Side-chain changes in a nanobody designed against Vibrio LuxU

A histidine on an exposed helix marks the largely helical site that this nanobody covers on its target, the Vibrio phosphorelay protein LuxU. All structures and binding effects described here come from computation, not measurement.

Target sequence: MDILNKEKIERLSNEIGADNLPVLLDIFLSELSLYKKTLLEDETVDKEKYLREISHALKSSAASFGADRLCHVSIDMDARIKAGEALNPVADLEKMVQHLEETRETYQALVAK

Starting nanobody: QVQLQESGGGLVQPGGSLRLSCAASGFTFDDVSMNWVRQAPGEGREWVSSIWGNSGLTYYADSVKGRFTIARDNVKNTLYLLMDSLKSDDTAVYYCARISLGDGEDGSPLVSWGQGTQVTVSS

Predicted structure:
Amino acid sequence: MDILNKEKIERLSNEIGADNLPVLLDIFLSELSLYKKTLLEDETVDKEKYLREISHALKSSAASFGADRLCHVSIDMDARIKAGEALNPVADLEKMVQHLEETRETYQALVAK
Amino acid sequence: QVQLQESGGGLVQPGGSLRLSCAASGFTFDDVSMNWVRQAPGEGREWVSSIWGNSGLTYYADSVKGRFTIARDNVKNTLYLLMDSLKSDDTAVYYCARISLGDGEDGSPLVSWGQGTQVTVSS
Repeated sequence: MDILNKEKIERLSNEIGADNLPVLLDIFLSELSLYKKTLLEDETVDKEKYLREISHALKSSAASFGADRLCHVSIDMDARIKAGEALNPVADLEKMVQHLEETRETYQALVAK
Repeated sequence: QVQLQESGGGLVQPGGSLRLSCAASGFTFDDVSMNWVRQAPGEGREWVSSIWGNSGLTYYADSVKGRFTIARDNVKNTLYLLMDSLKSDDTAVYYCARISLGDGEDGSPLVSWGQGTQVTVSS
């Protein structure tokens, strides 16, 4: 699984216009940063519930931007939730944060080009 | 079978207001990010605003920030753009757009577009 699917990014760029790609990538980066910050820093949030919510949301946004590895992790976590599995609030949080940061770093480098 | 149908465009004076609507069908609306994009005569497409799936995050181009508001109604499967303090530079065809959830491997377009609704701001 690629962190960034170059073919999908190129197709997206062609369909929306190359000038618009950085705008959409910035929106995606903002989403990733928000989720990571909330998981790590917001003590008022029920982390297990939040993991459920963002796993569902990331299926859509990660797929849209060719973030295949993050998309796969999000699909797997969302499927576990729908099957009635309780998430592990330590291990599953750490896994999601790790994938959010690796994806954010990769896409930030793409935007900086 | 994705269908997006815009409405609410029209002729308005500078400083005026309009509300655009986009009726969506053929997909699970509340799971996806929805977007407003505009194209002025002789120009490329300009990304105006987005509202993200379940997170509800909203984004605006600098040219419209503070004047436009994007909203969604997941019960009615409808996307809105509330436009205030309209300027002649806002004259364009406005499209709603959905970025595909799939990888497009079957040759399907990654972006689904509506037919557009004309907004004309005339002084």

Numbering runs sequentially along each chain, without an antibody scheme. In the starting model, binder Asp31 in CDR1 hydrogen-bonds to that histidine, target His56. CDR2 lies against target Ile27, Glu31, Ala57 and Phe65, while framework Trp47 covers target Ile16, Asn20, Val23 and Leu24. CDR3 forms backbone hydrogen bonds with target Lys8, Arg11, Glu15 and Ser64.

With tyrosine in place of Leu110 in CDR3, predicted binding goes down relative to the starting design. Leucine fits against target Lys8, Arg11, Leu12 and Glu15. Tyrosine keeps the backbone hydrogen bond to Glu15 but rests only on Arg11 and Leu12, suggesting that its ring fits this helical face less well. The starting design remains the current lead.

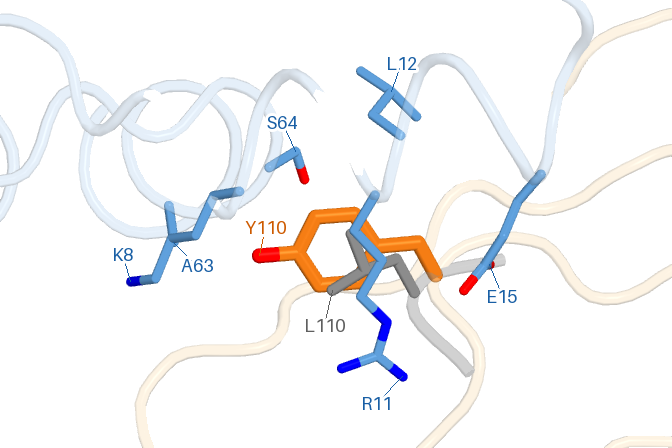
Tyrosine (new, orange) in place of binder Leu110 (old, gray), with target residues in blue, including Lys8, Arg11, Leu12 and Glu15. Throughout, dashed lines are the polar contacts of just the one model drawn; a bond that most other predictions lack is treated as absent in the text.

Leucine in place of Ile99 in CDR3 is expected to make the nanobody bind more tightly. Isoleucine touches target Ser64, whereas leucine also reaches Phe65, perhaps because branching farther from the backbone brings a methyl group to the ring. Elsewhere, binder Ser55 and Tyr59 gain hydrogen bonds to target Glu31. This mutant becomes the current lead.

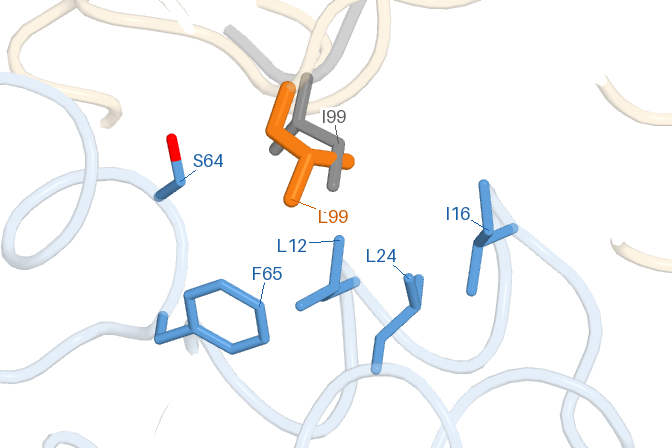
Leucine in place of binder Ile99, with target Leu12, Ile16, Leu24, Ser64 and Phe65.

Consider valine in place of binder Leu110. It hurts modelled binding. Leucine's contacts along target Lys8 to Glu15 disappear, valine finds no lasting partner, and the nanobody shifts, losing framework hydrogen bonds to target Glu15 and Asn20. In this sequence context, the shorter side chain appears not to hold the loop against the helix. The lead is unchanged.

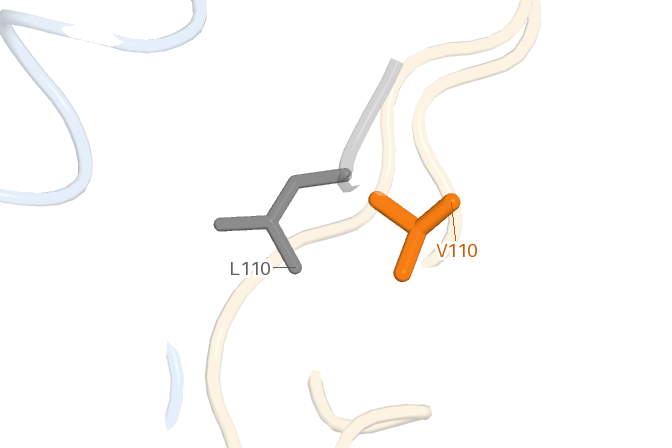
Valine in place of binder Leu110, with the previous binder overlaid on the new pose and no target residue near enough to draw.

With phenylalanine in place of Trp52 in CDR2, computed binding goes down. Tryptophan spans target Ile27, Phe28, Glu31, Ser61 and Phe65, but phenylalanine retains only Ile27 and Glu31. Binder Tyr59 also loses its hydrogen bond to target Glu31. The larger indole is probably needed to bridge these helices, and tryptophan stays.

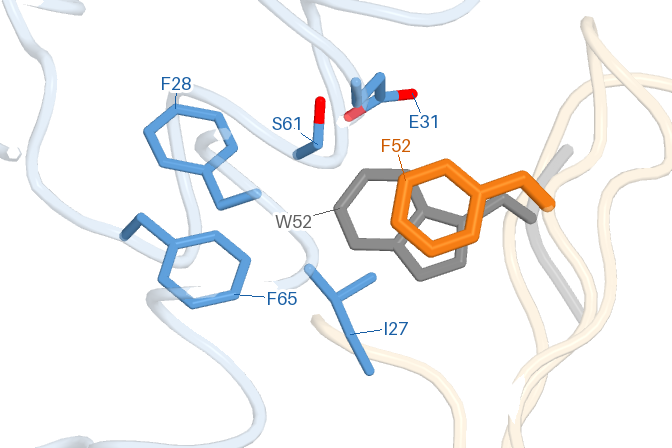
Phenylalanine in place of binder Trp52, with target Ile27, Phe28, Glu31, Ser61 and Phe65.

Asparagine in place of binder Leu110 is predicted to make binding far weaker than in the current lead. Asparagine only grazes target Glu15, giving up the backbone hydrogen bond there and the packing against Lys8, Arg11 and Leu12, and the pose moves. A polar amide seems poorly suited to a patch formed by leucine and the carbon stems of charged residues. The change is dropped.

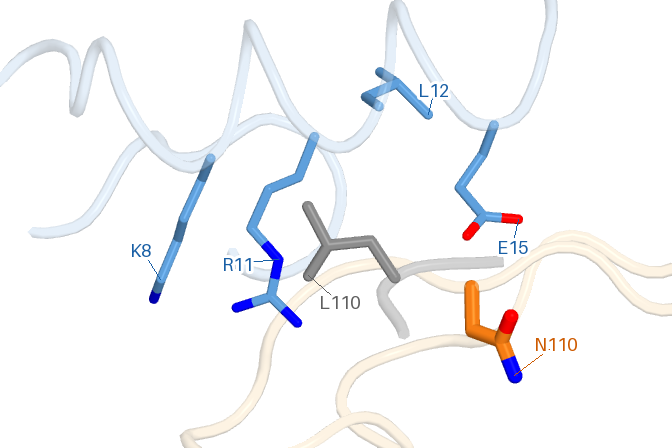
Asparagine in place of binder Leu110, with target Lys8, Arg11, Leu12 and Glu15.

Take isoleucine in place of Tyr59 in CDR2. It hurts predicted binding severely. Isoleucine still meets target Ile27 and adds Ser30, but has no hydroxyl to reproduce tyrosine's hydrogen bond to Glu31. Framework Arg45 and Trp47 also lose hydrogen bonds to target Glu15 and Asn20, respectively, which may add to the cost. Tyrosine is retained.

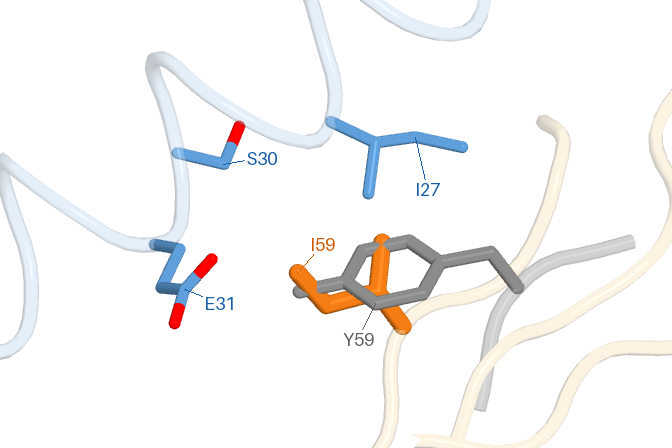
Isoleucine in place of binder Tyr59, with target Ile27, Ser30 and Glu31.

With phenylalanine in place of Asn54 in CDR2, predicted binding goes up. In the current lead, asparagine lies against target Glu53 and Ala57. Phenylalanine keeps both and extends to Tyr35, Tyr50 and Ile54, apparently filling an aromatic, nonpolar patch beyond the amide's reach. This mutant takes over as the lead.

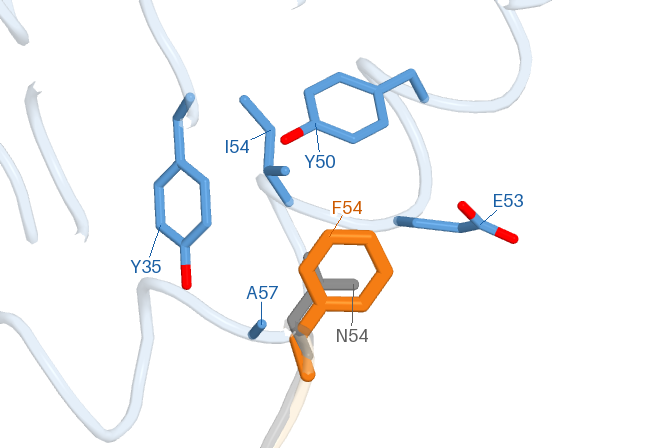
Phenylalanine in place of binder Asn54, with target Tyr35, Tyr50, Glu53, Ile54 and Ala57.

Glycine in place of Ser100 in CDR3 is expected to leave binding about as strong as before. The hydrogen bond to target Ser64 uses the backbone and survives, so the serine side chain seems to add little. Neighbouring binder Leu101 loses contact with target Ser60 without evident cost. The lead keeps serine.

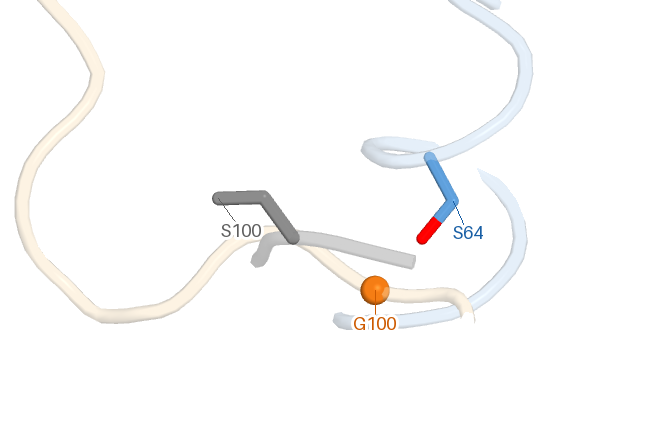
Glycine in place of binder Ser100, with target Ser64.

Consider serine in place of Gly102 together with valine in place of Leu110, both in CDR3. The pair helps modelled binding. Where glycine has no stable contact in the current lead, Ser102 makes a backbone hydrogen bond to target Lys8. Binder Ser100 switches its backbone bond from target Ser64 to Lys8, and binder Leu101 gains target Ala63.

Valine now reproduces leucine's contacts with target Lys8, Arg11, Leu12 and Glu15, which it fails to do alone in the earlier mutant. Serine may favor a loop shape that accommodates it, but binder Phe54 is also present now, and no mutant isolates Ser102. Both changes are carried forward.

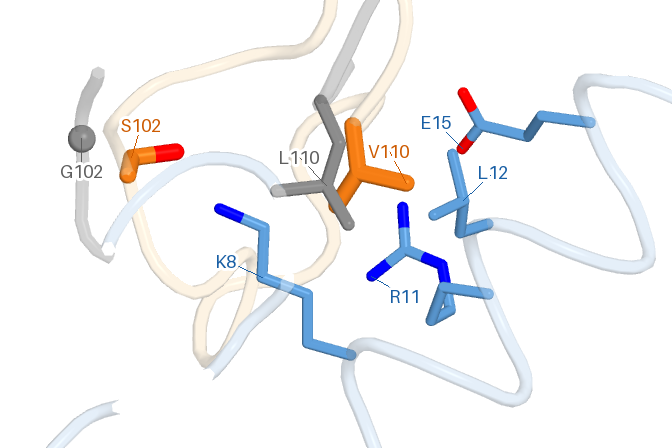
Serine in place of binder Gly102 and valine in place of Leu110, with target Lys8, Arg11, Leu12 and Glu15.

With leucine in place of binder Phe54, computed binding goes down. Leucine holds target Tyr35, Glu53, Ile54 and Ala57 but misses Tyr50, and the new contacts of binder Ser100 and Leu101 with target Lys8 and Ala63 are lost. The patch seems to reward the reach of a ring as well as hydrophobicity. Phenylalanine stays.

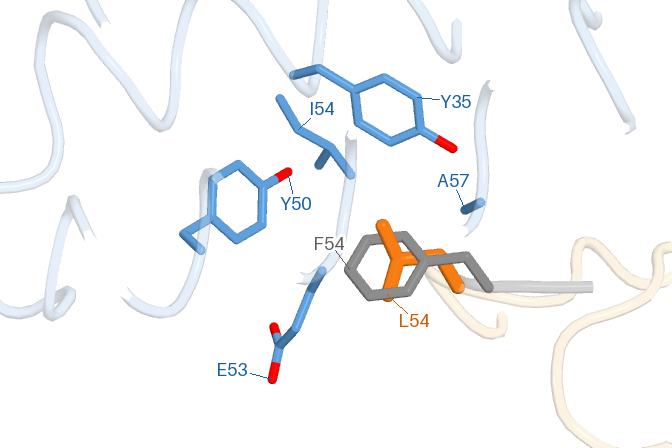
Leucine in place of binder Phe54, with target Tyr35, Tyr50, Glu53, Ile54 and Ala57.

Serine in place of Gly53 in CDR2 is predicted to make the nanobody a stronger binder. Neither residue keeps a persistent contact with the target, so the contacts do not explain the gain. Serine could restrain the backbone between binder Trp52 and Phe54, though this is conjecture. The mutant becomes the current lead.

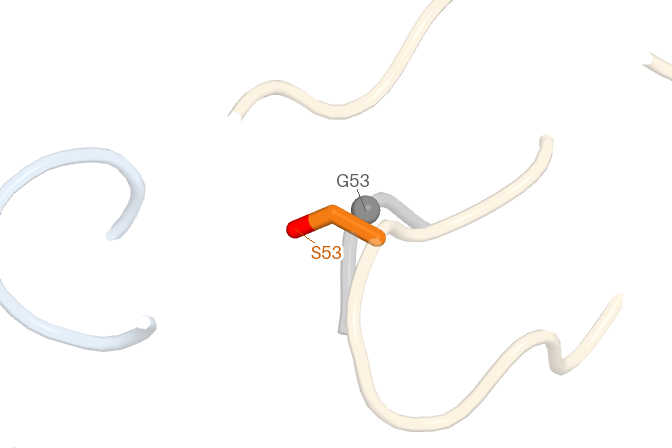
Serine in place of binder Gly53, with no target residue near enough to draw.

Take isoleucine in place of Leu57 in CDR2. It makes little difference to predicted binding. Both isomers only brush target Glu31 and Leu34, so their branching probably matters little at this edge of the interface. The lead keeps leucine.

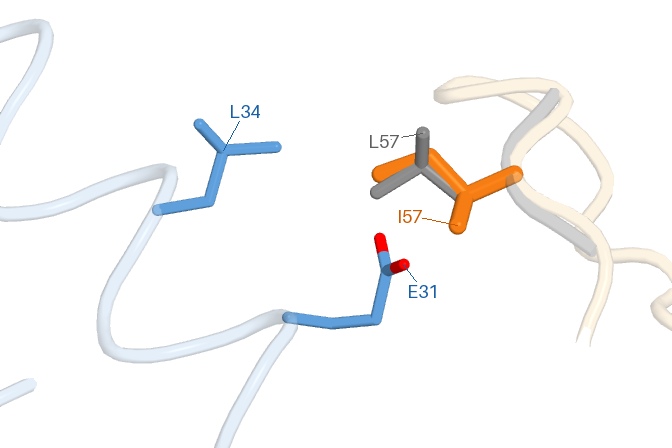
Isoleucine in place of binder Leu57, with target Glu31 and Leu34.

With leucine in place of Gly107 in CDR3, modelled binding goes down. The backbone hydrogen bond at this position moves from target Arg11 to Lys8. Binder Leu101 and Pro109 gain packing, but distant binder Asp31 loses its hydrogen bonds to target His56 and Ser60. The added bulk may reshape CDR3 at the expense of the wider interface, and glycine is retained.

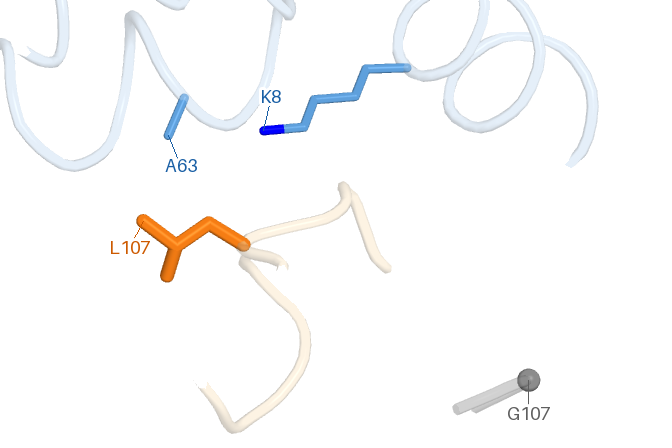
Leucine in place of binder Gly107, with the previous binder overlaid on the new pose beside target Lys8 and Ala63.

Arginine in place of binder Tyr59 is expected to weaken binding. Arginine still lies on target Ile27, but hydrogen-bonds to Ser30 instead of Glu31, despite its complementary charge. Binder Ser55 also loses its bond to that glutamate. As with isoleucine, the result suggests that tyrosine's placement of a hydroxyl at target Glu31 matters. The lead stands.

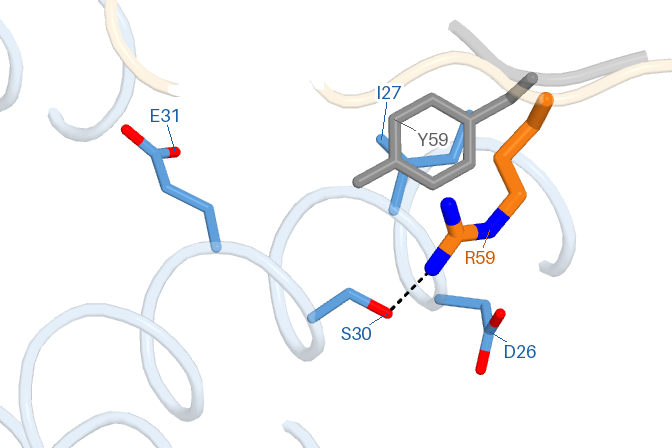
Arginine in place of binder Tyr59, with target Asp26, Ile27, Ser30 and Glu31.

Consider tyrosine in place of binder Phe54 together with aspartate in place of Val110. The pair hurts predicted binding. Tyrosine preserves the ring's contacts and adds a hydrogen bond to target Glu53, whereas aspartate loses valine's whole hold on target Lys8, Arg11, Leu12 and Glu15. A carboxylate would plausibly sit badly beside Leu12 and Glu15, but neither change is tested alone, so the loss cannot be assigned. Neither is kept.

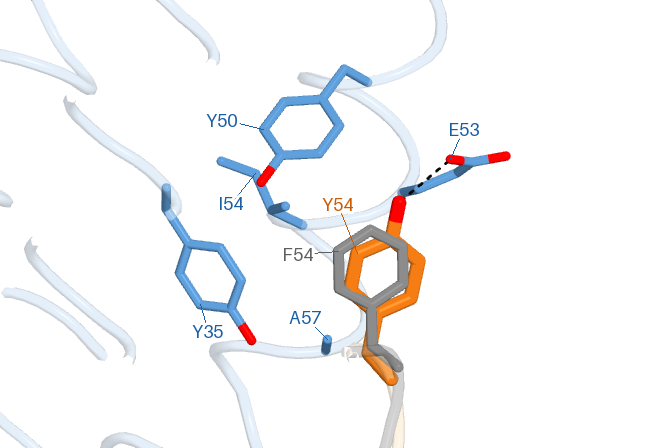
Tyrosine in place of binder Phe54, with target Tyr35, Tyr50, Glu53, Ile54 and Ala57.

With arginine in place of Val111 in CDR3, computed binding goes down. Valine nestles against target Glu15 and Ile16 and makes a backbone hydrogen bond to Glu15. Arginine forms no lasting contact, even with the glutamate, and binder Leu99 loses its packing against target Ser64 and Phe65. A compact nonpolar residue seems to fit better, and valine stays.

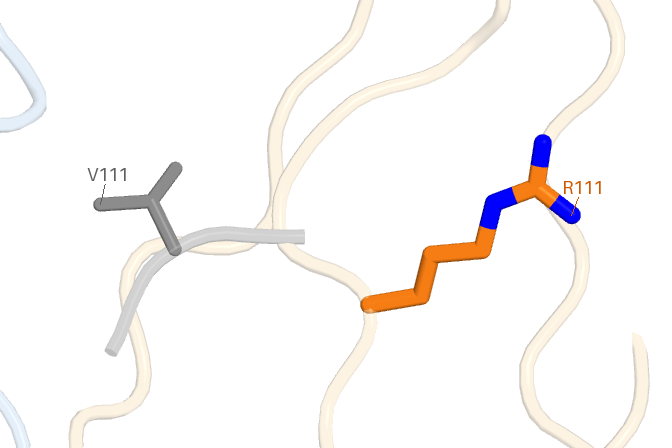
Arginine in place of binder Val111, with the previous binder overlaid on the new pose and no target residue near enough to draw.

The best design overall carries Ser53, Phe54, Leu99, Ser102 and Val110. It is predicted to bind far better than the starting nanobody, and its interface is modelled with confidence.

Final sequence: QVQLQESGGGLVQPGGSLRLSCAASGFTFDDVSMNWVRQAPGEGREWVSSIWSFSGLTYYADSVKGRFTIARDNVKNTLYLLMDSLKSDDTAVYYCARLSLSDGEDGSPVVSWGQGTQVTVSS

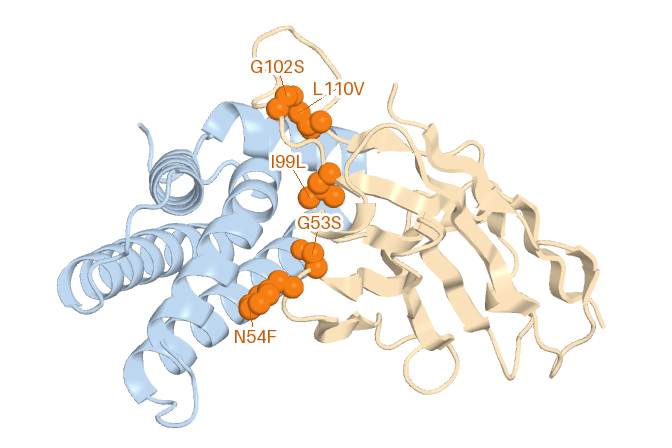
The final complex, with the target pale blue, the binder pale orange and side chains that differ from the start as orange spheres.

Against LuxU, the predictions favor an aromatic CDR2. Binder position 52 prefers tryptophan, spanning target Ile27 to Phe65. Position 54 prefers phenylalanine, reaching target Tyr35 and Tyr50, and position 59 prefers tyrosine, bonded to target Glu31. Serine is favored over glycine at binder position 53, without a direct contact to explain it. Binder Asp31, Arg45 and Trp47 supply further contacts around target His56 and Asn20, although alternatives are untested.

In CDR3, the predictions favor aliphatic side chains supported by backbone hydrogen bonds to target Lys8, Arg11 and Glu15. Leucine suits binder position 99, valine suits 111, and 110 takes leucine or, in the company of Ser102, valine. The changes to avoid in these models are a smaller ring at 52, loss of the ring at 54 or 59, leucine at 107, polar or bulky residues at 110, and arginine at 59 or 111, despite the nearby target glutamates.